# Nanobody design against pyridoxamine 5-phosphate oxidase

A helix glutamate, in contact with both CDR1 and CDR2 of the starting nanobody, marked this site on pyridoxamine 5-phosphate oxidase from Actinomycetes. All structures and outcomes here were computed, and none was measured in an experiment.

Target sequence: MALTLQERQEFLAQPHIGALAVAVGSDRAPLNVPIWYQYSPGGELWVTTGAESRKVRALEGAGRFSLMVQTVEPRVRYVTAEGAVLRIEPATEAMLHEMAARYLPADKVEPYLKFAESLGPQVAVFMRPEQWLSADMGAA

Starting nanobody: EVQLVESGGGLVQAGESLRLSCAASGSTANLLKDGWYRQPPGKQREGVAAIGVTGYKEYAESVKGRFAISKANAKNTVYLQMNSLRPEDTAVYYCKVRKRATDYWGQGTQVTVSS

Numbering runs sequentially along each chain, without an antibody scheme. The glutamate was target Glu60, and the site spanned its helix and the neighbouring strands and loops. Each trial was compared with the baseline, the best design up to that point.

## Trial 1: Tyr56His

Binder Tyr56, in CDR2, lay against Arg57 of the target helix. With histidine there, the nanobody was predicted to bind better, and the change was kept. His56 preserved the contact and added a hydrogen bond to Arg57, probably because a neutral imidazole can accept one from arginine. That bond did not persist in later models, so the explanation is tentative.

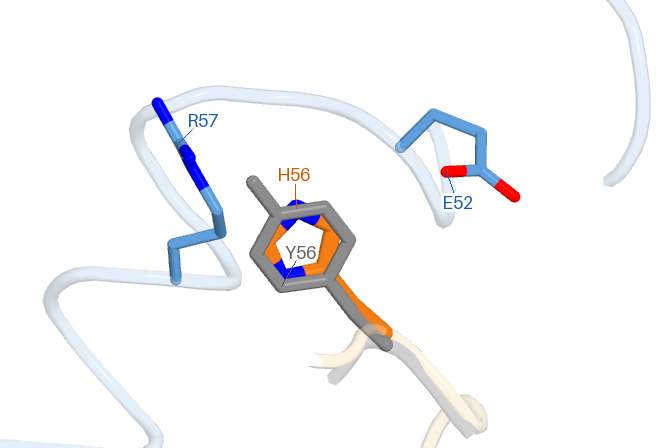
Tyr56His beside target Glu52 and Arg57, with the old side chain gray, the new one orange and target residues blue. Dashes in these pictures mark polar contacts in a single prediction; some don't hold up in repeat predictions, and the text doesn't count them.

## Trial 2: Arg100Gly

In CDR3, Arg100 rested on target strand residues Ala84 and Leu86. Predicted affinity increased with glycine, which joined the baseline. Gly100 only grazed target Gly63, Ala84 and Val85, while binder Arg98 gained contact with target Gly61. Removing a bulky side chain may have let the loop settle closer to the helix.

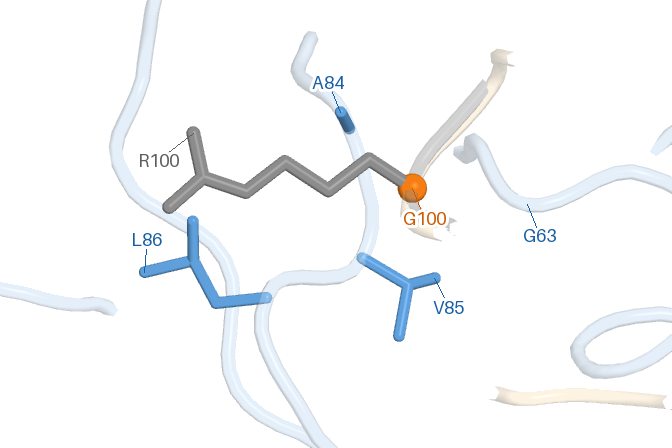
Arg100Gly with target Gly63, Ala84, Val85 and Leu86.

## Trial 3: Asn30Asp

Asn30 of CDR1 leaned on target Arg87. Aspartate left predicted binding about the same and was not adopted. It still touched Arg87 but sat near target Glu89, so attraction to one may have been offset by repulsion from the other.

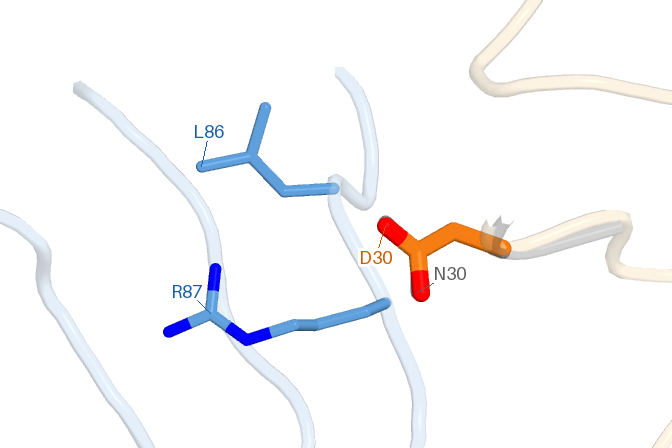
Asn30Asp with target Leu86 and Arg87.

## Trial 4: Leu32Arg

CDR1's Leu32 nestled against target Val85 and Ile88. The arginine variant was predicted to bind far worse, and leucine stayed. No reliable binding arrangement emerged, but a long, charged side chain would plausibly fit this hydrophobic patch poorly.

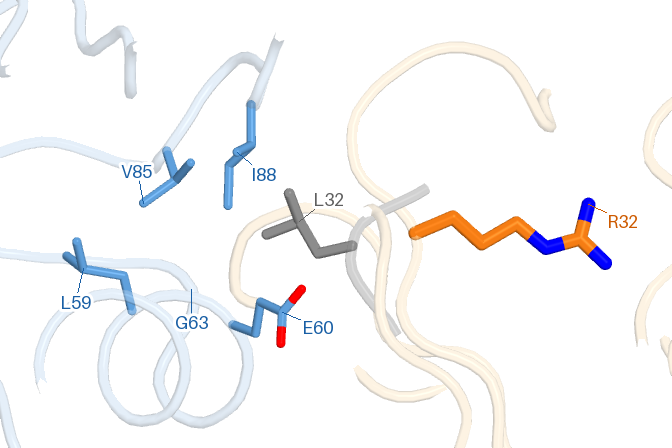
Leu32Arg with target Leu59, Glu60, Gly63, Val85 and Ile88.

## Trial 5: Glu58Leu

Binder Glu58, in CDR2, only brushed target Arg57. The modelled interface deteriorated sharply with leucine, so the baseline stood. Leu58 had no consistent contact with the target. Losing attraction to Arg57 may have mattered, though so faint a contact does not explain the size of the effect.

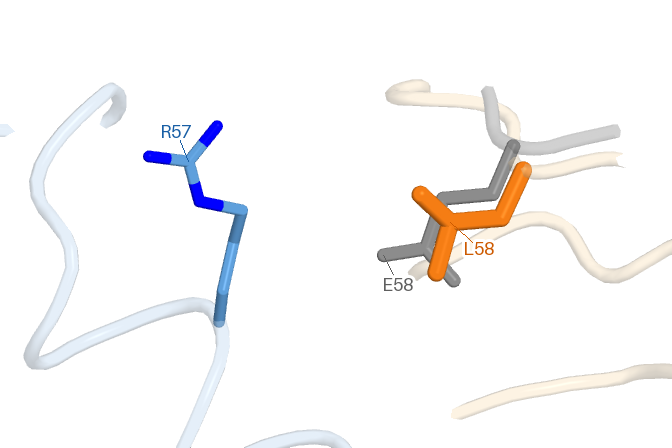
Glu58Leu with target Arg57.

## Trial 6: Arg98Tyr

Arg98 of CDR3 lay along target Gly61 and Ala62 at the end of the helix, hydrogen bonding to their backbone. Tyrosine was predicted to destabilize the complex greatly and was discarded. It made only glancing contact with target Glu60 and Gly61, without those bonds. Exposed carbonyls at a helix end tend to favor a flexible, positively charged donor, which tyrosine is not.

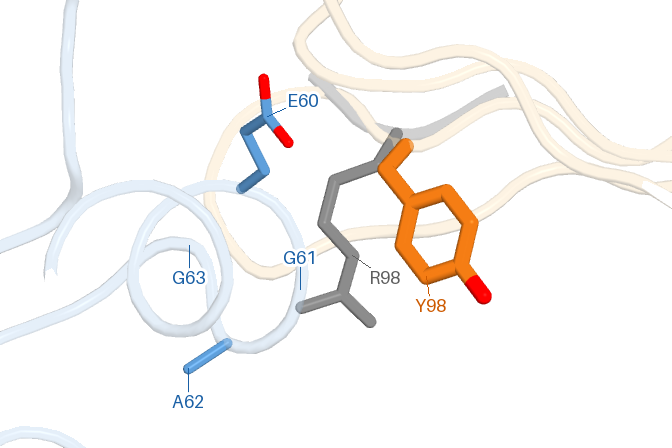
Arg98Tyr with target Glu60, Gly61, Ala62 and Gly63.

## Trial 7: Asn30Glu

The binder's Asn30, still against target Arg87, was changed to glutamate. Predicted binding was weaker, and asparagine remained. Like aspartate, Glu30 touched Arg87 and came near target Glu89. Its longer reach may have tipped the balance toward repulsion, although the contacts did not distinguish the two acids.

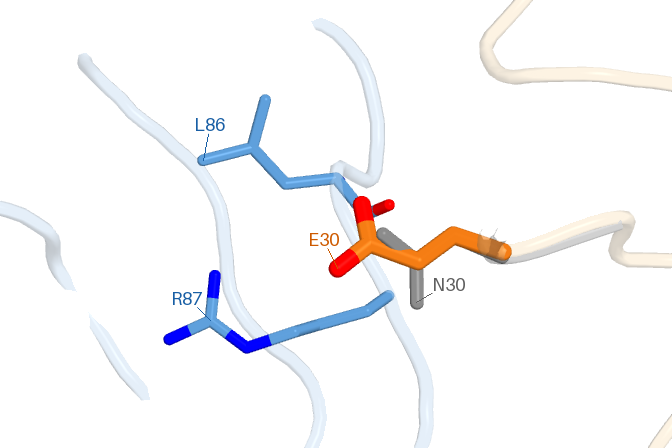
Asn30Glu with target Leu86 and Arg87.

## Trial 8: Gly52Arg

Gly52 in CDR2 made only light contact with target Glu60. Predicted affinity decreased steeply with arginine, and the change was dropped. The complex could not be modelled with confidence. Although its charge complemented Glu60, arginine probably lacked room where CDR2 approached the helix.

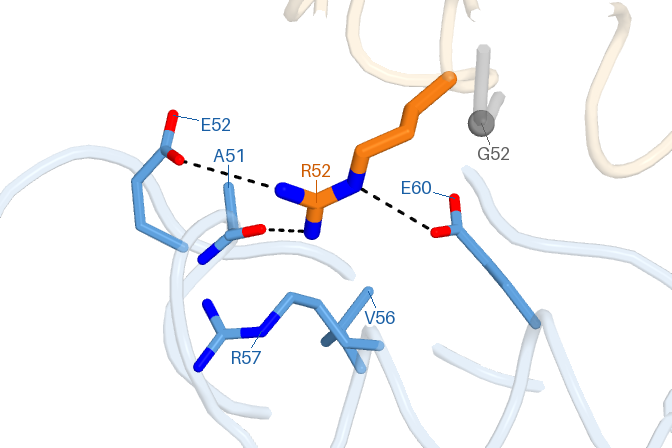
Gly52Arg with target Ala51, Glu52, Val56, Arg57 and Glu60.

## Trial 9: His56Lys

In the baseline, binder His56 rested against target Arg57. Lysine made predicted binding much weaker, so histidine was retained. Lys56 kept the contact but put positive charge beside the arginine. Binder Thr54 gained contact with target Ala51 while losing a hydrogen bond to Glu60, and binder Arg98 lost its bond to the target's Ala62 backbone. Repulsion, which neutral tyrosine and histidine avoid, likely shifted the nanobody.

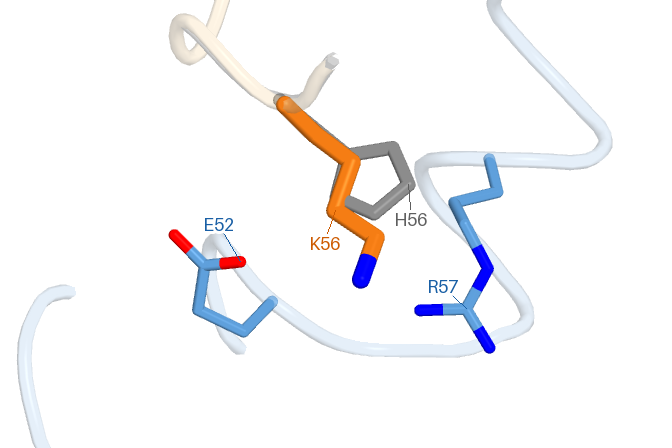
His56Lys with target Glu52 and Arg57.

## Trial 10: Val53His

Val53 of CDR2 sat against target Glu60 and Ile88, with its backbone hydrogen bonded to Glu60. With histidine the modelled interface deteriorated badly, and valine stayed. His53 kept the backbone bond and the Ile88 contact and added a bond to Ile88's backbone, but no longer lay snugly against Glu60. Binder Thr54 now touched target Ala51 and lost its side-chain hydrogen bonds to Arg57 and Glu60. The larger ring seems to have gained its bond by displacing its neighbour.

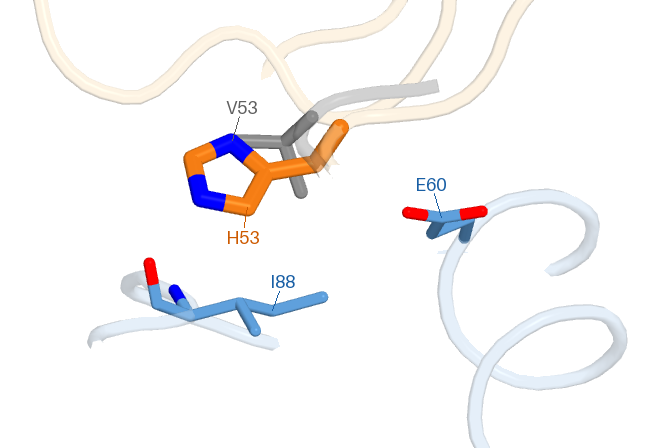
Val53His with target Glu60 and Ile88.

## Trial 11: Gly52Ile

Binder Gly52, just grazing target Glu60, was changed to isoleucine. The variant was predicted to bind far worse and was set aside. As with arginine, no dependable model of the complex resulted. Similar outcomes from charged and hydrophobic side chains suggest a problem of bulk, or of a backbone shape that needs glycine.

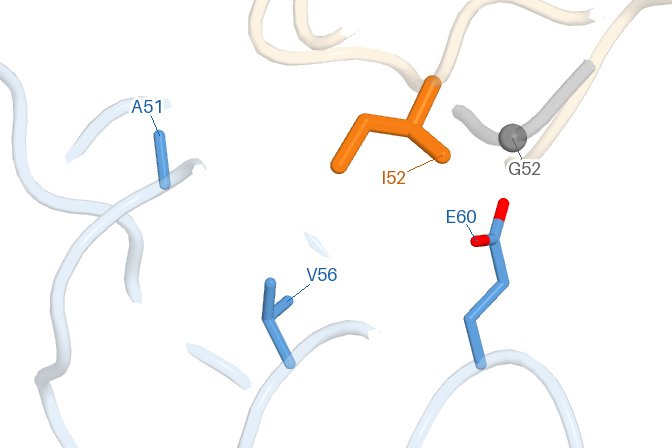
Gly52Ile with target Ala51, Val56 and Glu60.

## Trial 12: Arg98Lys

Binder Arg98 touched target Gly61 and Ala62 and donated hydrogen bonds to their backbone. Lysine was predicted to stabilize the complex and entered the baseline. Lys98 touched both residues but bonded only to Gly61, while binder Ala101 gained a backbone-to-backbone hydrogen bond with target Gly63. The slimmer tip may have kept positive charge at the helix end while letting CDR3 draw closer.

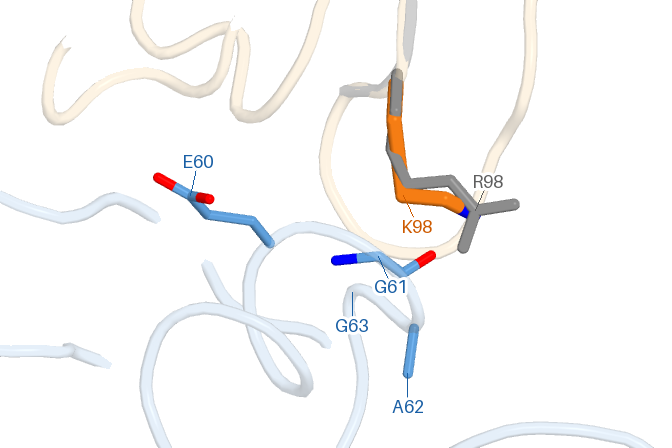
Arg98Lys with target Glu60, Gly61, Ala62 and Gly63.

## Trial 13: Asn30Asp

Binder Asn30, which lay against target Arg87, was again changed to aspartate, now alongside Lys98. Predicted affinity was essentially unchanged, and the baseline held. Asp30 once more touched Arg87 near target Glu89, consistent with opposing charge effects cancelling.

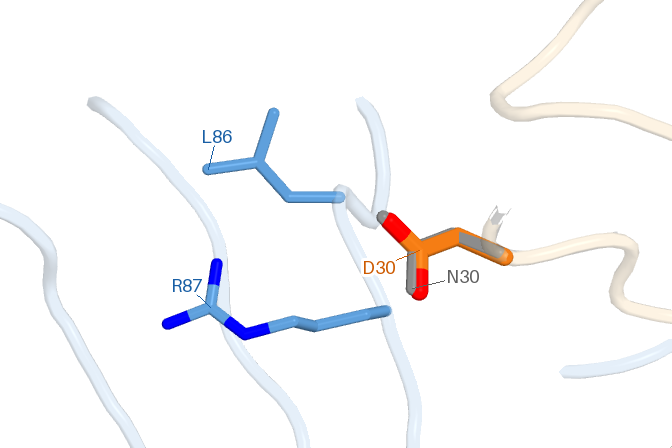
Asn30Asp with target Leu86 and Arg87.

## Trial 14: Lys98Thr

Binder Lys98 lay on target Gly61 and Ala62, bonded to the Gly61 backbone. Predicted binding was far weaker with threonine, which was rejected. Thr98 merely brushed target Glu60, and binder Lys33 lost its own contact with that glutamate. Threonine was probably too short to reach the helix-end carbonyls, and it also lacked the charge.

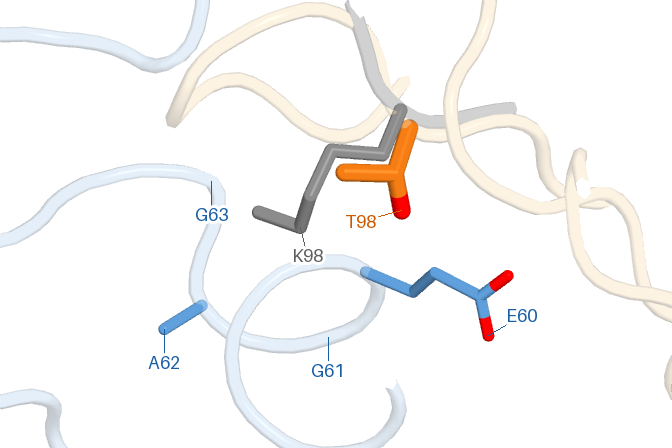
Lys98Thr with target Glu60, Gly61, Ala62 and Gly63.

## Trial 15: Lys98His

Histidine replaced the same binder lysine, with its contacts to target Gly61 and Ala62. Predicted affinity decreased sharply, so lysine remained. His98 still hydrogen bonded to the Gly61 backbone, but the close fit against both residues disappeared, as did the bond between binder Ala101 and target Gly63. A hydrogen bond alone was apparently insufficient without the reach and charge that lysine and arginine share.

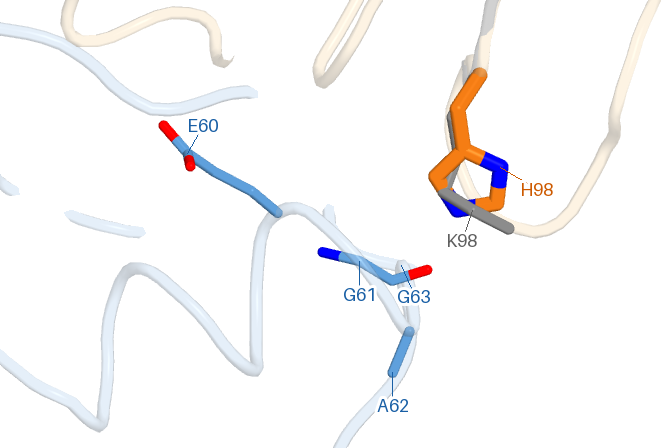
Lys98His with target Glu60, Gly61, Ala62 and Gly63.

## What the target wants from a binder

The best design carried Tyr56His/Arg98Lys/Arg100Gly. It was predicted to bind far better than the starting nanobody, and its interface was modelled with confidence.

Final nanobody: EVQLVESGGGLVQAGESLRLSCAASGSTANLLKDGWYRQPPGKQREGVAAIGVTGHKEYAESVKGRFAISKANAKNTVYLQMNSLRPEDTAVYYCKVKKGATDYWGQGTQVTVSS

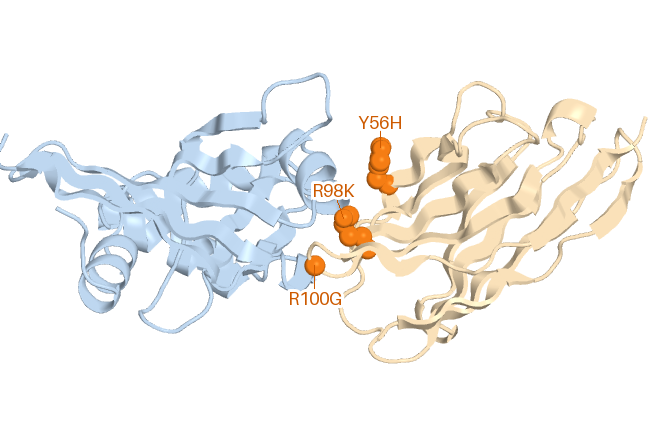
The whole final complex, with the target pale blue, the binder pale orange and side chains that differ from the start as orange spheres.

The predictions favored a close CDR2 fit around target Glu60, with glycine at binder position 52, compact valine at 53 and Thr54 hydrogen bonding to target Arg57 and Glu60. Binder Lys33 also touched Glu60, although neither it nor Thr54 was varied. Near target Arg57, the models preferred histidine at 56 and glutamate at 58.

At the helix end, predicted binding was strongest with a long, flexible, positive side chain at binder position 98, lysine ahead of arginine. Glycine was preferred to arginine at 100, and the Ala101 backbone paired with target Gly63. In CDR1, the predictions favored hydrophobic Leu32 against target Val85 and Ile88, and asparagine or aspartate at 30.

They argued against bulk at binder positions 52 and 53, positive charge at 32 or 56, leucine at 58, glutamate at 30, and short or aromatic side chains at 98.